# Mutations in a nanobody designed against an acyl-CoA thioesterase

The target was an acyl-CoA thioesterase from Verrucomicrobiota.

Target sequence: MSDERIFQQTITVDKSHIDVNGHVNNVVYVQWMQDVAYAHSSSVGYDNKRLSELGSTWVIRSHFVKYHRPALLGDELIAYTWPGSIKKASALRKYKFVRVKDGATVASGESDWVYIDRNTGRPKAIEDEILSVFAELPADEEP

Starting nanobody, numbered sequentially along the chain: QVQLQESGGGLVQPGGSLRLSCAASGTTFSNLGMGWYRQAPGKERELVASILSGDKTIYAESVEGRFTISRDNVKNTLYLQMNSLKPEDTAMYYCRDLARESWGQGTQVTVSS

Structure prediction before any mutation:
Amino acid sequence: MSDERIFQQTITVDKSHIDVNGHVNNVVYVQWMQDVAYAHSSSVGYDNKRLSELGSTWVIRSHFVKYHRPALLGDELIAYTWPGSIKKASALRKYKFVRVKDGATVASGESDWVYIDRNTGRPKAIEDEILSVFAELPADEEP
Amino acid sequence: QVQLQESGGGLVQPGGSLRLSCAASGTTFSNLGMGWYRQAPGKERELVASILSGDKTIYAESVEGRFTISRDNVKNTLYLQMNSLKPEDTAMYYCRDLARESWGQGTQVTVSS
């Protein structure tokens, strides 16, 4: 069975994603990274409602995106995301975008998320229950 | 870590059928994207069919209606049923695990009259 720490979604590139040069706008990948990260968390039980019940929220501290190849109108992409290293109050999340028609990686990236106490706005320890579903994926199992 | 082995290729007359298999070993492959690609001499490798999460399938226009991709997640095996074969289907056929960028060794399909 697949490891639930690897999450995937398909994306069809449409006109809203395309810049004047006919390529996916580089900023769109940042939006897709955030979207797929939230989708993954929601799929394992940690949507915004559950995080609010814990008095918590996630905020992004940084993004890193590497653009390997342009993606074009009509491309079908698979967005993969999985957990990287985890610290007391922060977690690294990794991303890879693969074009189906040729199997090429078009973009890859990382985001650094900080676990925040919703009331104080300060970093707090990630709940053990969240750590159990988002443990770091071993490097030899990464997409 | 994922090892892919294709089989089922061979020589067949136009109009014939073949069923390709791709056995995966090592780690589990389920709900990850898998695909069949082919490469004829002097041409670039091209998509034939893929099967994605939720068993969503995508076919190259040139094979739609003639080829069927499927998988058996219990056996970790990907299949390509090829019907109504044509000489232009002649190529080396490869399976691929799209998530891990793994390729198999390939199996030759030759369609000749």

All structures and binding effects described here were predicted by computation, and none was measured.

## Trial 1: G33Q

The first mutation replaced G33 in the binder's CDR1, which only grazed target residues Q8 and Y80. It was predicted to impair binding severely. The variant could not be placed reliably on the target, perhaps because glutamine was too long for the space beside the glycine. The starting sequence remained the working design.

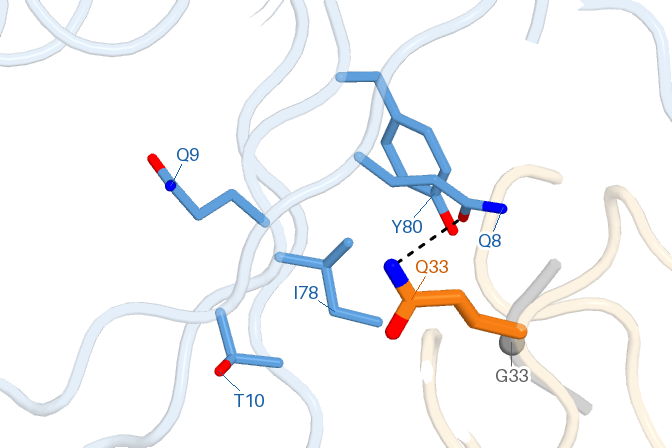
G33Q near target Q8, I78 and Y80, with the old side chain in gray, the new one in orange and target residues in blue. Each close-up shows one of several predicted models, with close polar atoms joined by dashes; the text counts only contacts that most of the models share.

## Trial 2: L98E

Binder L98, in CDR3, rested against target I78. With glutamate there, the modelled interaction got much weaker, and the mutation was dropped. No dependable bound structure emerged. A charge probably suited this hydrophobic spot poorly, since isoleucine cannot replace the water a carboxylate gives up on burial.

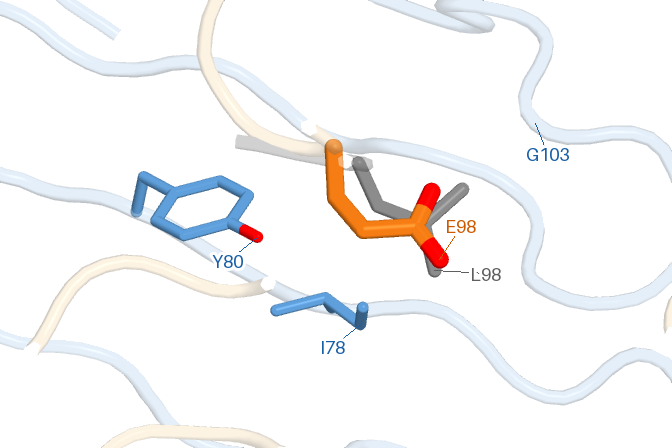
L98E near target I78, Y80 and G103.

## Trial 3: L52T

L52, in the binder's CDR2, also leaned on target I78. Threonine was expected to reduce affinity sharply and was not kept. The binding mode became uncertain, which suggested that the site relied on leucine's shape and wholly nonpolar side chain.

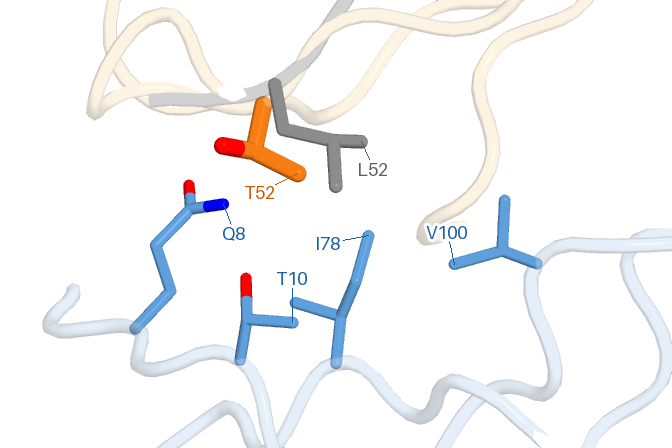
L52T near target Q8, T10, I78 and V100.

## Trial 4: R100F

Binder R100, in CDR3, made only glancing contact with E141, E142 and P143 at the end of the target chain. Phenylalanine was predicted to improve binding, and R100F entered the working design.

The ring settled against target E142 and P143, although binder S53 lost its backbone hydrogen bond to target Q8. Arginine might seem the natural partner for an acidic tail, but it had formed no salt bridge. A flat ring probably made better use of the proline and the aliphatic part of the glutamate.

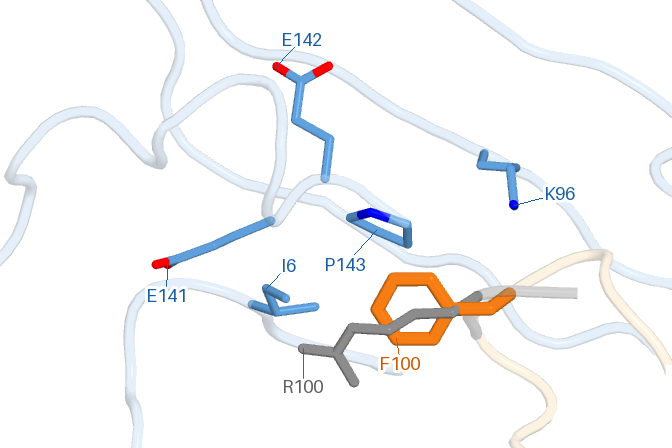
R100F near target E141, E142 and P143.

## Trial 5: S53K

Binder S53, in CDR2, lay against target Q8. Lysine left predicted binding about the same and was not adopted. It touched the same glutamine without finding a charged partner, while binder L32 lost a backbone hydrogen bond to that residue.

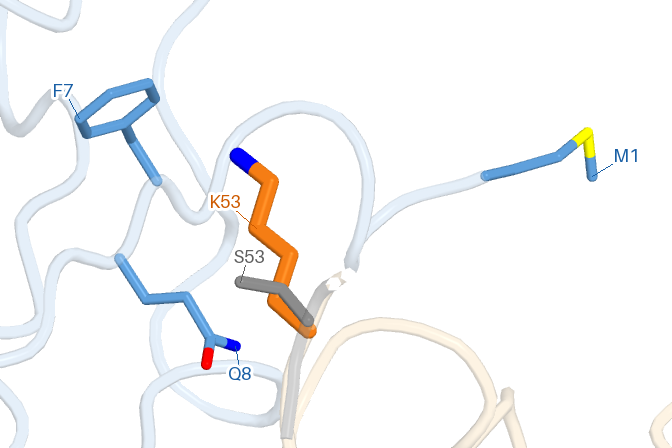
S53K near target M1, F7 and Q8.

## Trial 6: S50T

S50, in the binder's CDR2, scarcely reached target V100. Threonine was expected neither to help nor to hurt appreciably, so serine stayed. The slightly larger residue made contact with V100, but binder L32 came away from target Y80, and the two changes may have cancelled.

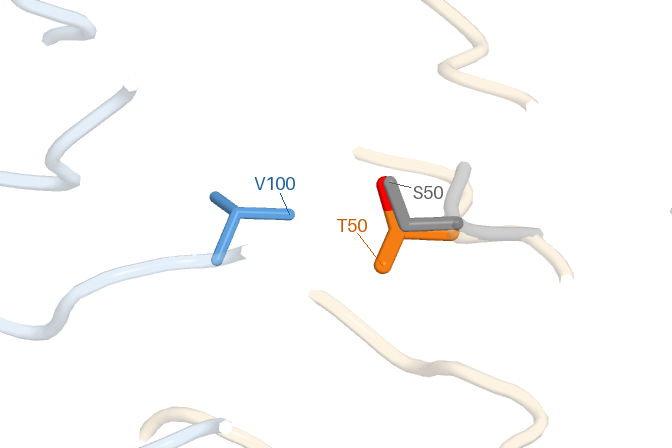
S50T beside target V100.

## Trial 7: F100E

Binder F100, which lay against target E142 and P143, was changed to glutamate. This was predicted to diminish binding greatly, and the working design kept its phenylalanine. The variant had no trustworthy placement. The mutation removed the ring and probably also introduced repulsion from target E141 and E142.

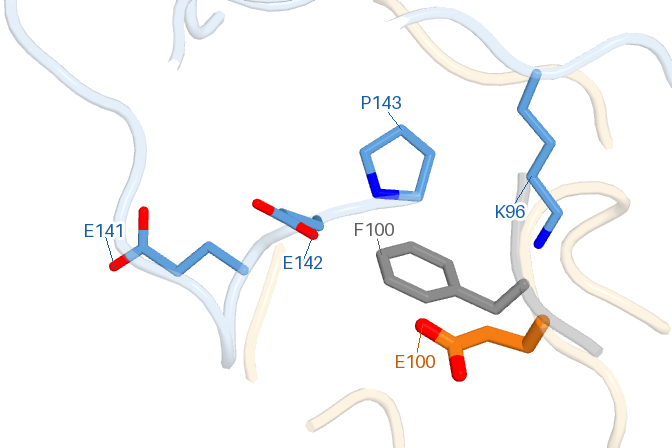
F100E near target K96, E141, E142 and P143.

## Trial 8: K56R

Binder K56, in CDR2, lightly brushed target T10 and E76. The modelled interaction got stronger with arginine, and K56R joined R100F in the working design.

R56 formed a salt bridge with target E76. The charge was unchanged, so the benefit probably came from the reach and hydrogen-bonding geometry of the guanidinium group. Elsewhere, binder L98 gained contact with target V100, while binder L32 lost contact with target I6 and its backbone hydrogen bonds to Q8 and Y80.

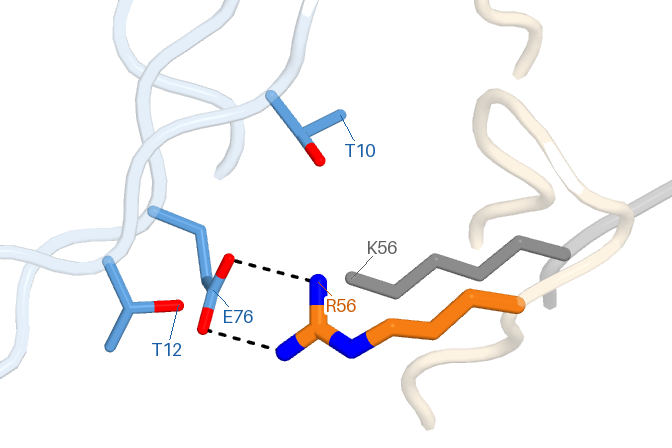
K56R near target T10, T12 and E76.

## Trial 9: L52H

Binder L52, still against target I78, was next replaced by histidine. The mutation was expected to hurt badly and was discarded. H52 still touched I78, and binder L32 regained contact with target I6, so the contacts did not explain the loss. As with threonine, a more polar residue of different shape may have fitted this surface poorly.

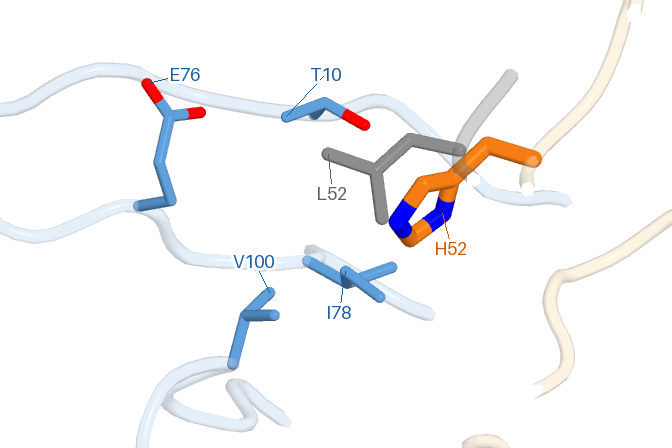
L52H near target T10, E76, I78 and V100.

## Trial 10: E101P

Binder E101, in CDR3, formed a salt bridge with target K96 and a hydrogen bond to T105. Proline was predicted to impair binding, and glutamate was retained. P101 had no persistent contact with the target, although binder L32 now touched target Q8. The lost polar interactions were the likely cause, and proline may also have constrained the loop.

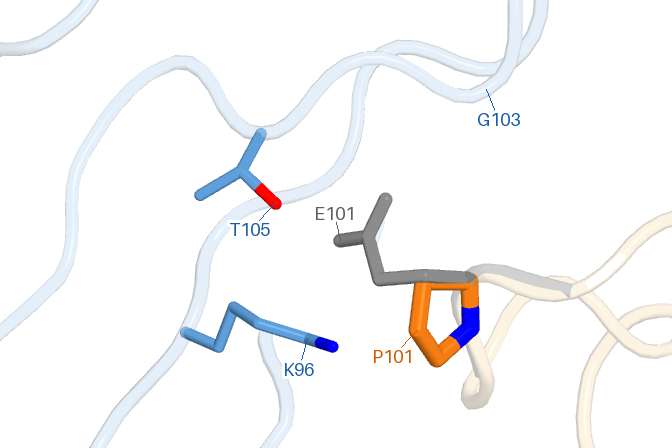
E101P near target K96, G103 and T105.

## Trial 11: G33S

By this stage, binder G33 made a backbone hydrogen bond to target Q8. Serine was expected to enhance affinity, and G33S was carried forward with K56R and R100F.

S33 hydrogen-bonded to Q8 through its side chain, and binder S53 picked up contact with the same residue. The contrast with G33Q suggested room for a short polar group but not a long one.

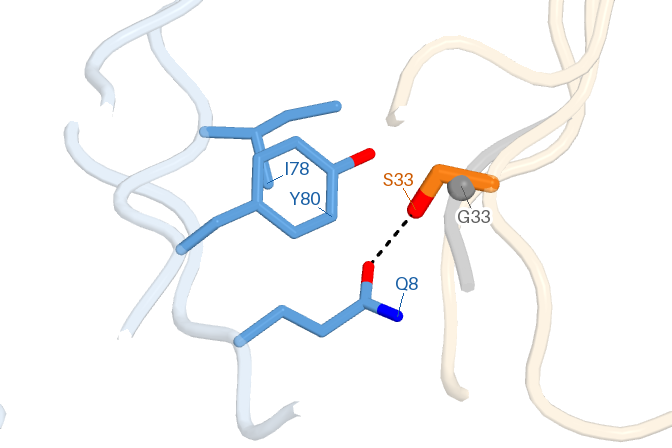
G33S near target Q8, I78 and Y80.

## Trial 12: S53K

S53K was tried again, now with R56 and S33 present and binder S53 resting against target Q8. Predicted binding again hardly moved, and serine stayed. Lysine simply took over the contact with Q8, suggesting that its extra length and charge had little to engage.

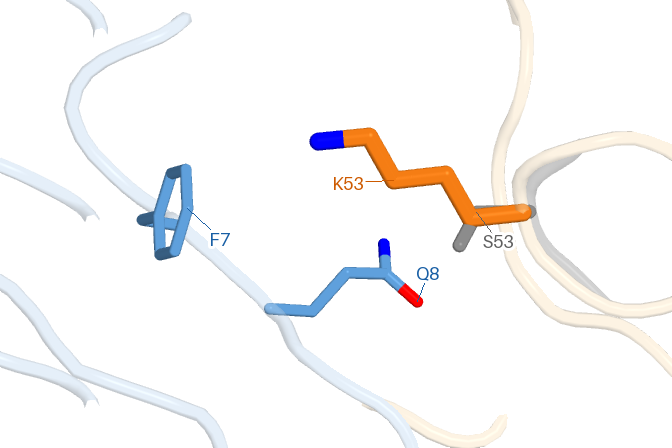
S53K near target F7 and Q8.

## Trial 13: L98R

Binder L98 now touched both I78 and V100 of the target. Arginine was predicted to diminish binding drastically and was rejected. No convincing complex was obtained. Together with L98E, this suggested that the hydrophobic patch disfavored a charge of either sign.

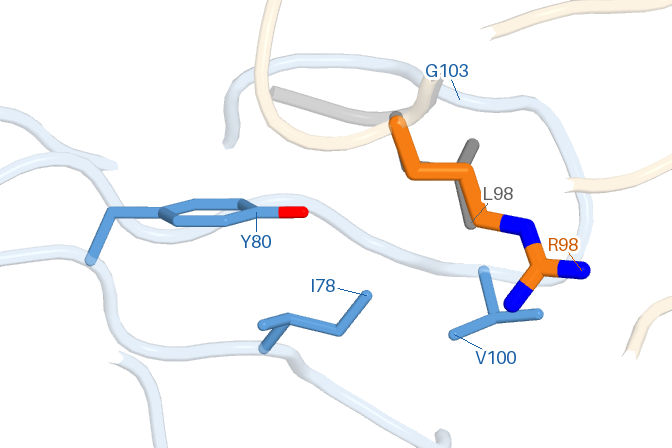
L98R laid onto the earlier design's pose, near target I78, Y80, V100 and G103.

## Trial 14: F100Y

Binder F100, lying against target E142 and P143, was changed to tyrosine. The modelled interaction was about as strong as before, so phenylalanine remained. Y100 preserved those contacts and added a hydrogen bond to the backbone of target E141. The ring seemed to be what mattered, with the new bond perhaps only replacing one to water.

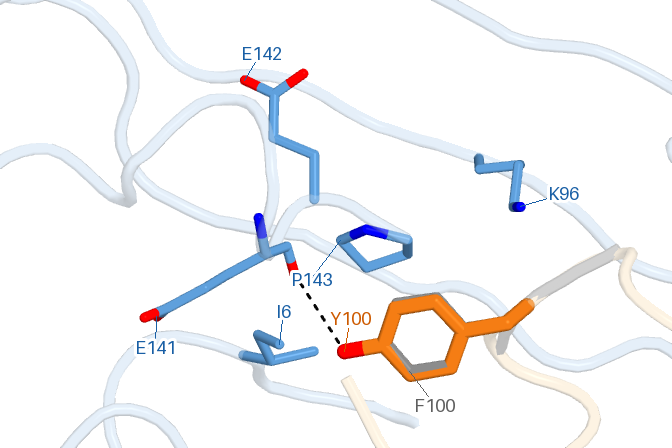
F100Y near target E141, E142 and P143.

## Trial 15: S33T

Binder S33, hydrogen-bonded to target Q8, was replaced by threonine. No real change in affinity was expected, and the working design kept serine. T33 bonded to Q8 through both backbone and side chain and touched target I78. Meanwhile, binder L98 exchanged its contact with I78 for one with target V98, so the packing may have been redistributed with no net gain.

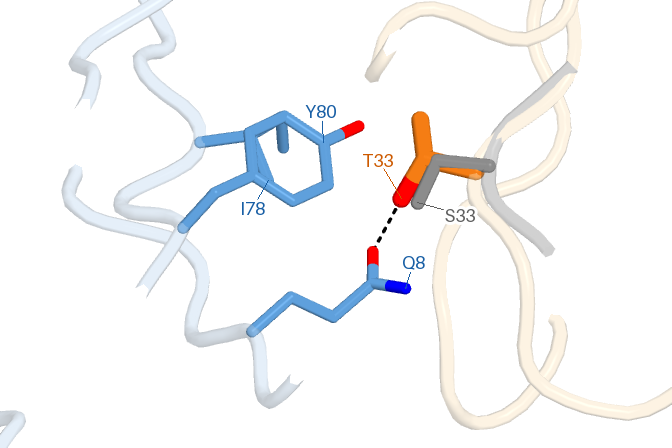
S33T near target Q8, I78 and Y80.

## Trial 16: S50Y

Binder S50, still at the fringe of target V100, was changed to tyrosine. This was predicted to impair binding heavily and was not kept.

Y50 reached target I78 and V100, and binder T28, L52 and L98 gained contacts with target E141, I78 and V98, respectively. However, binder N31 lost its backbone hydrogen bond to target Q8, binder Y37 left target D102, and binder R96 lost its hydrogen bond to the backbone of target G103. Where threonine had been tolerated, the bulky ring probably pushed the interface out of register.

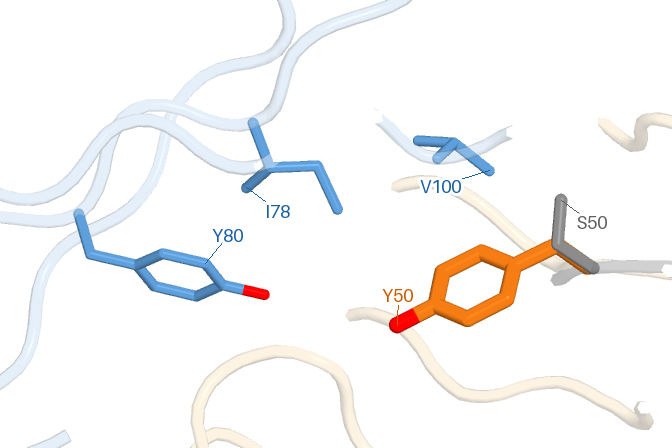
S50Y near target I78, Y80 and V100.

## The final design

The best design combined G33S, K56R and R100F. It had a confidently modelled interface and was predicted to bind far better than the starting nanobody.

Final sequence: QVQLQESGGGLVQPGGSLRLSCAASGTTFSNLSMGWYRQAPGKERELVASILSGDRTIYAESVEGRFTISRDNVKNTLYLQMNSLKPEDTAMYYCRDLAFESWGQGTQVTVSS

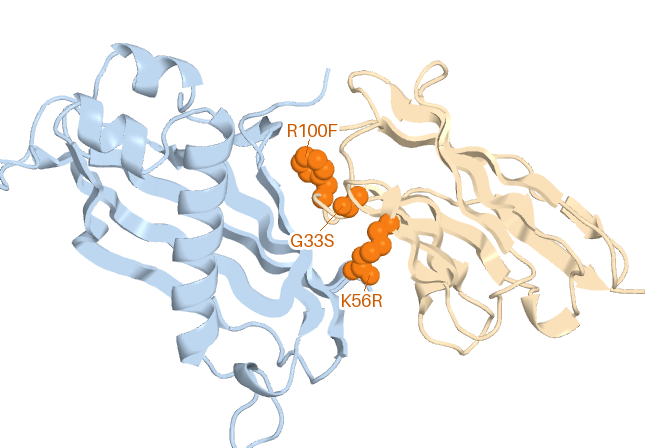
The final complex, with the target in pale blue, the binder in pale orange and the side chains that differ from the start as orange spheres.

## What the target wants from a binder

At the hydrophobic patch around target I78 and V100, the predictions favored leucine at binder positions 98 and 52, the latter resting against target T10 in the final model. Around that patch, they favored serine or threonine at binder 33 for target Q8, arginine at 56 for target E76, and glutamate at 101 for target K96 and T105. Binder position 100 did best with phenylalanine or tyrosine against target E142 and P143.

Binder Y37, L47 and R96 held the target's V100–G103 loop, and binder A99 made backbone hydrogen bonds to target Y80 and K96. These positions were never varied, so their preferences remained untested. Binder 53 accepted serine or lysine alike.

The predictions argued against a charge at binder 98, threonine or histidine at 52, glutamate at 100, proline at 101, and large side chains at 33 or 50. Additional contacts alone did not ensure stronger predicted binding, especially when existing hydrogen bonds were lost in exchange.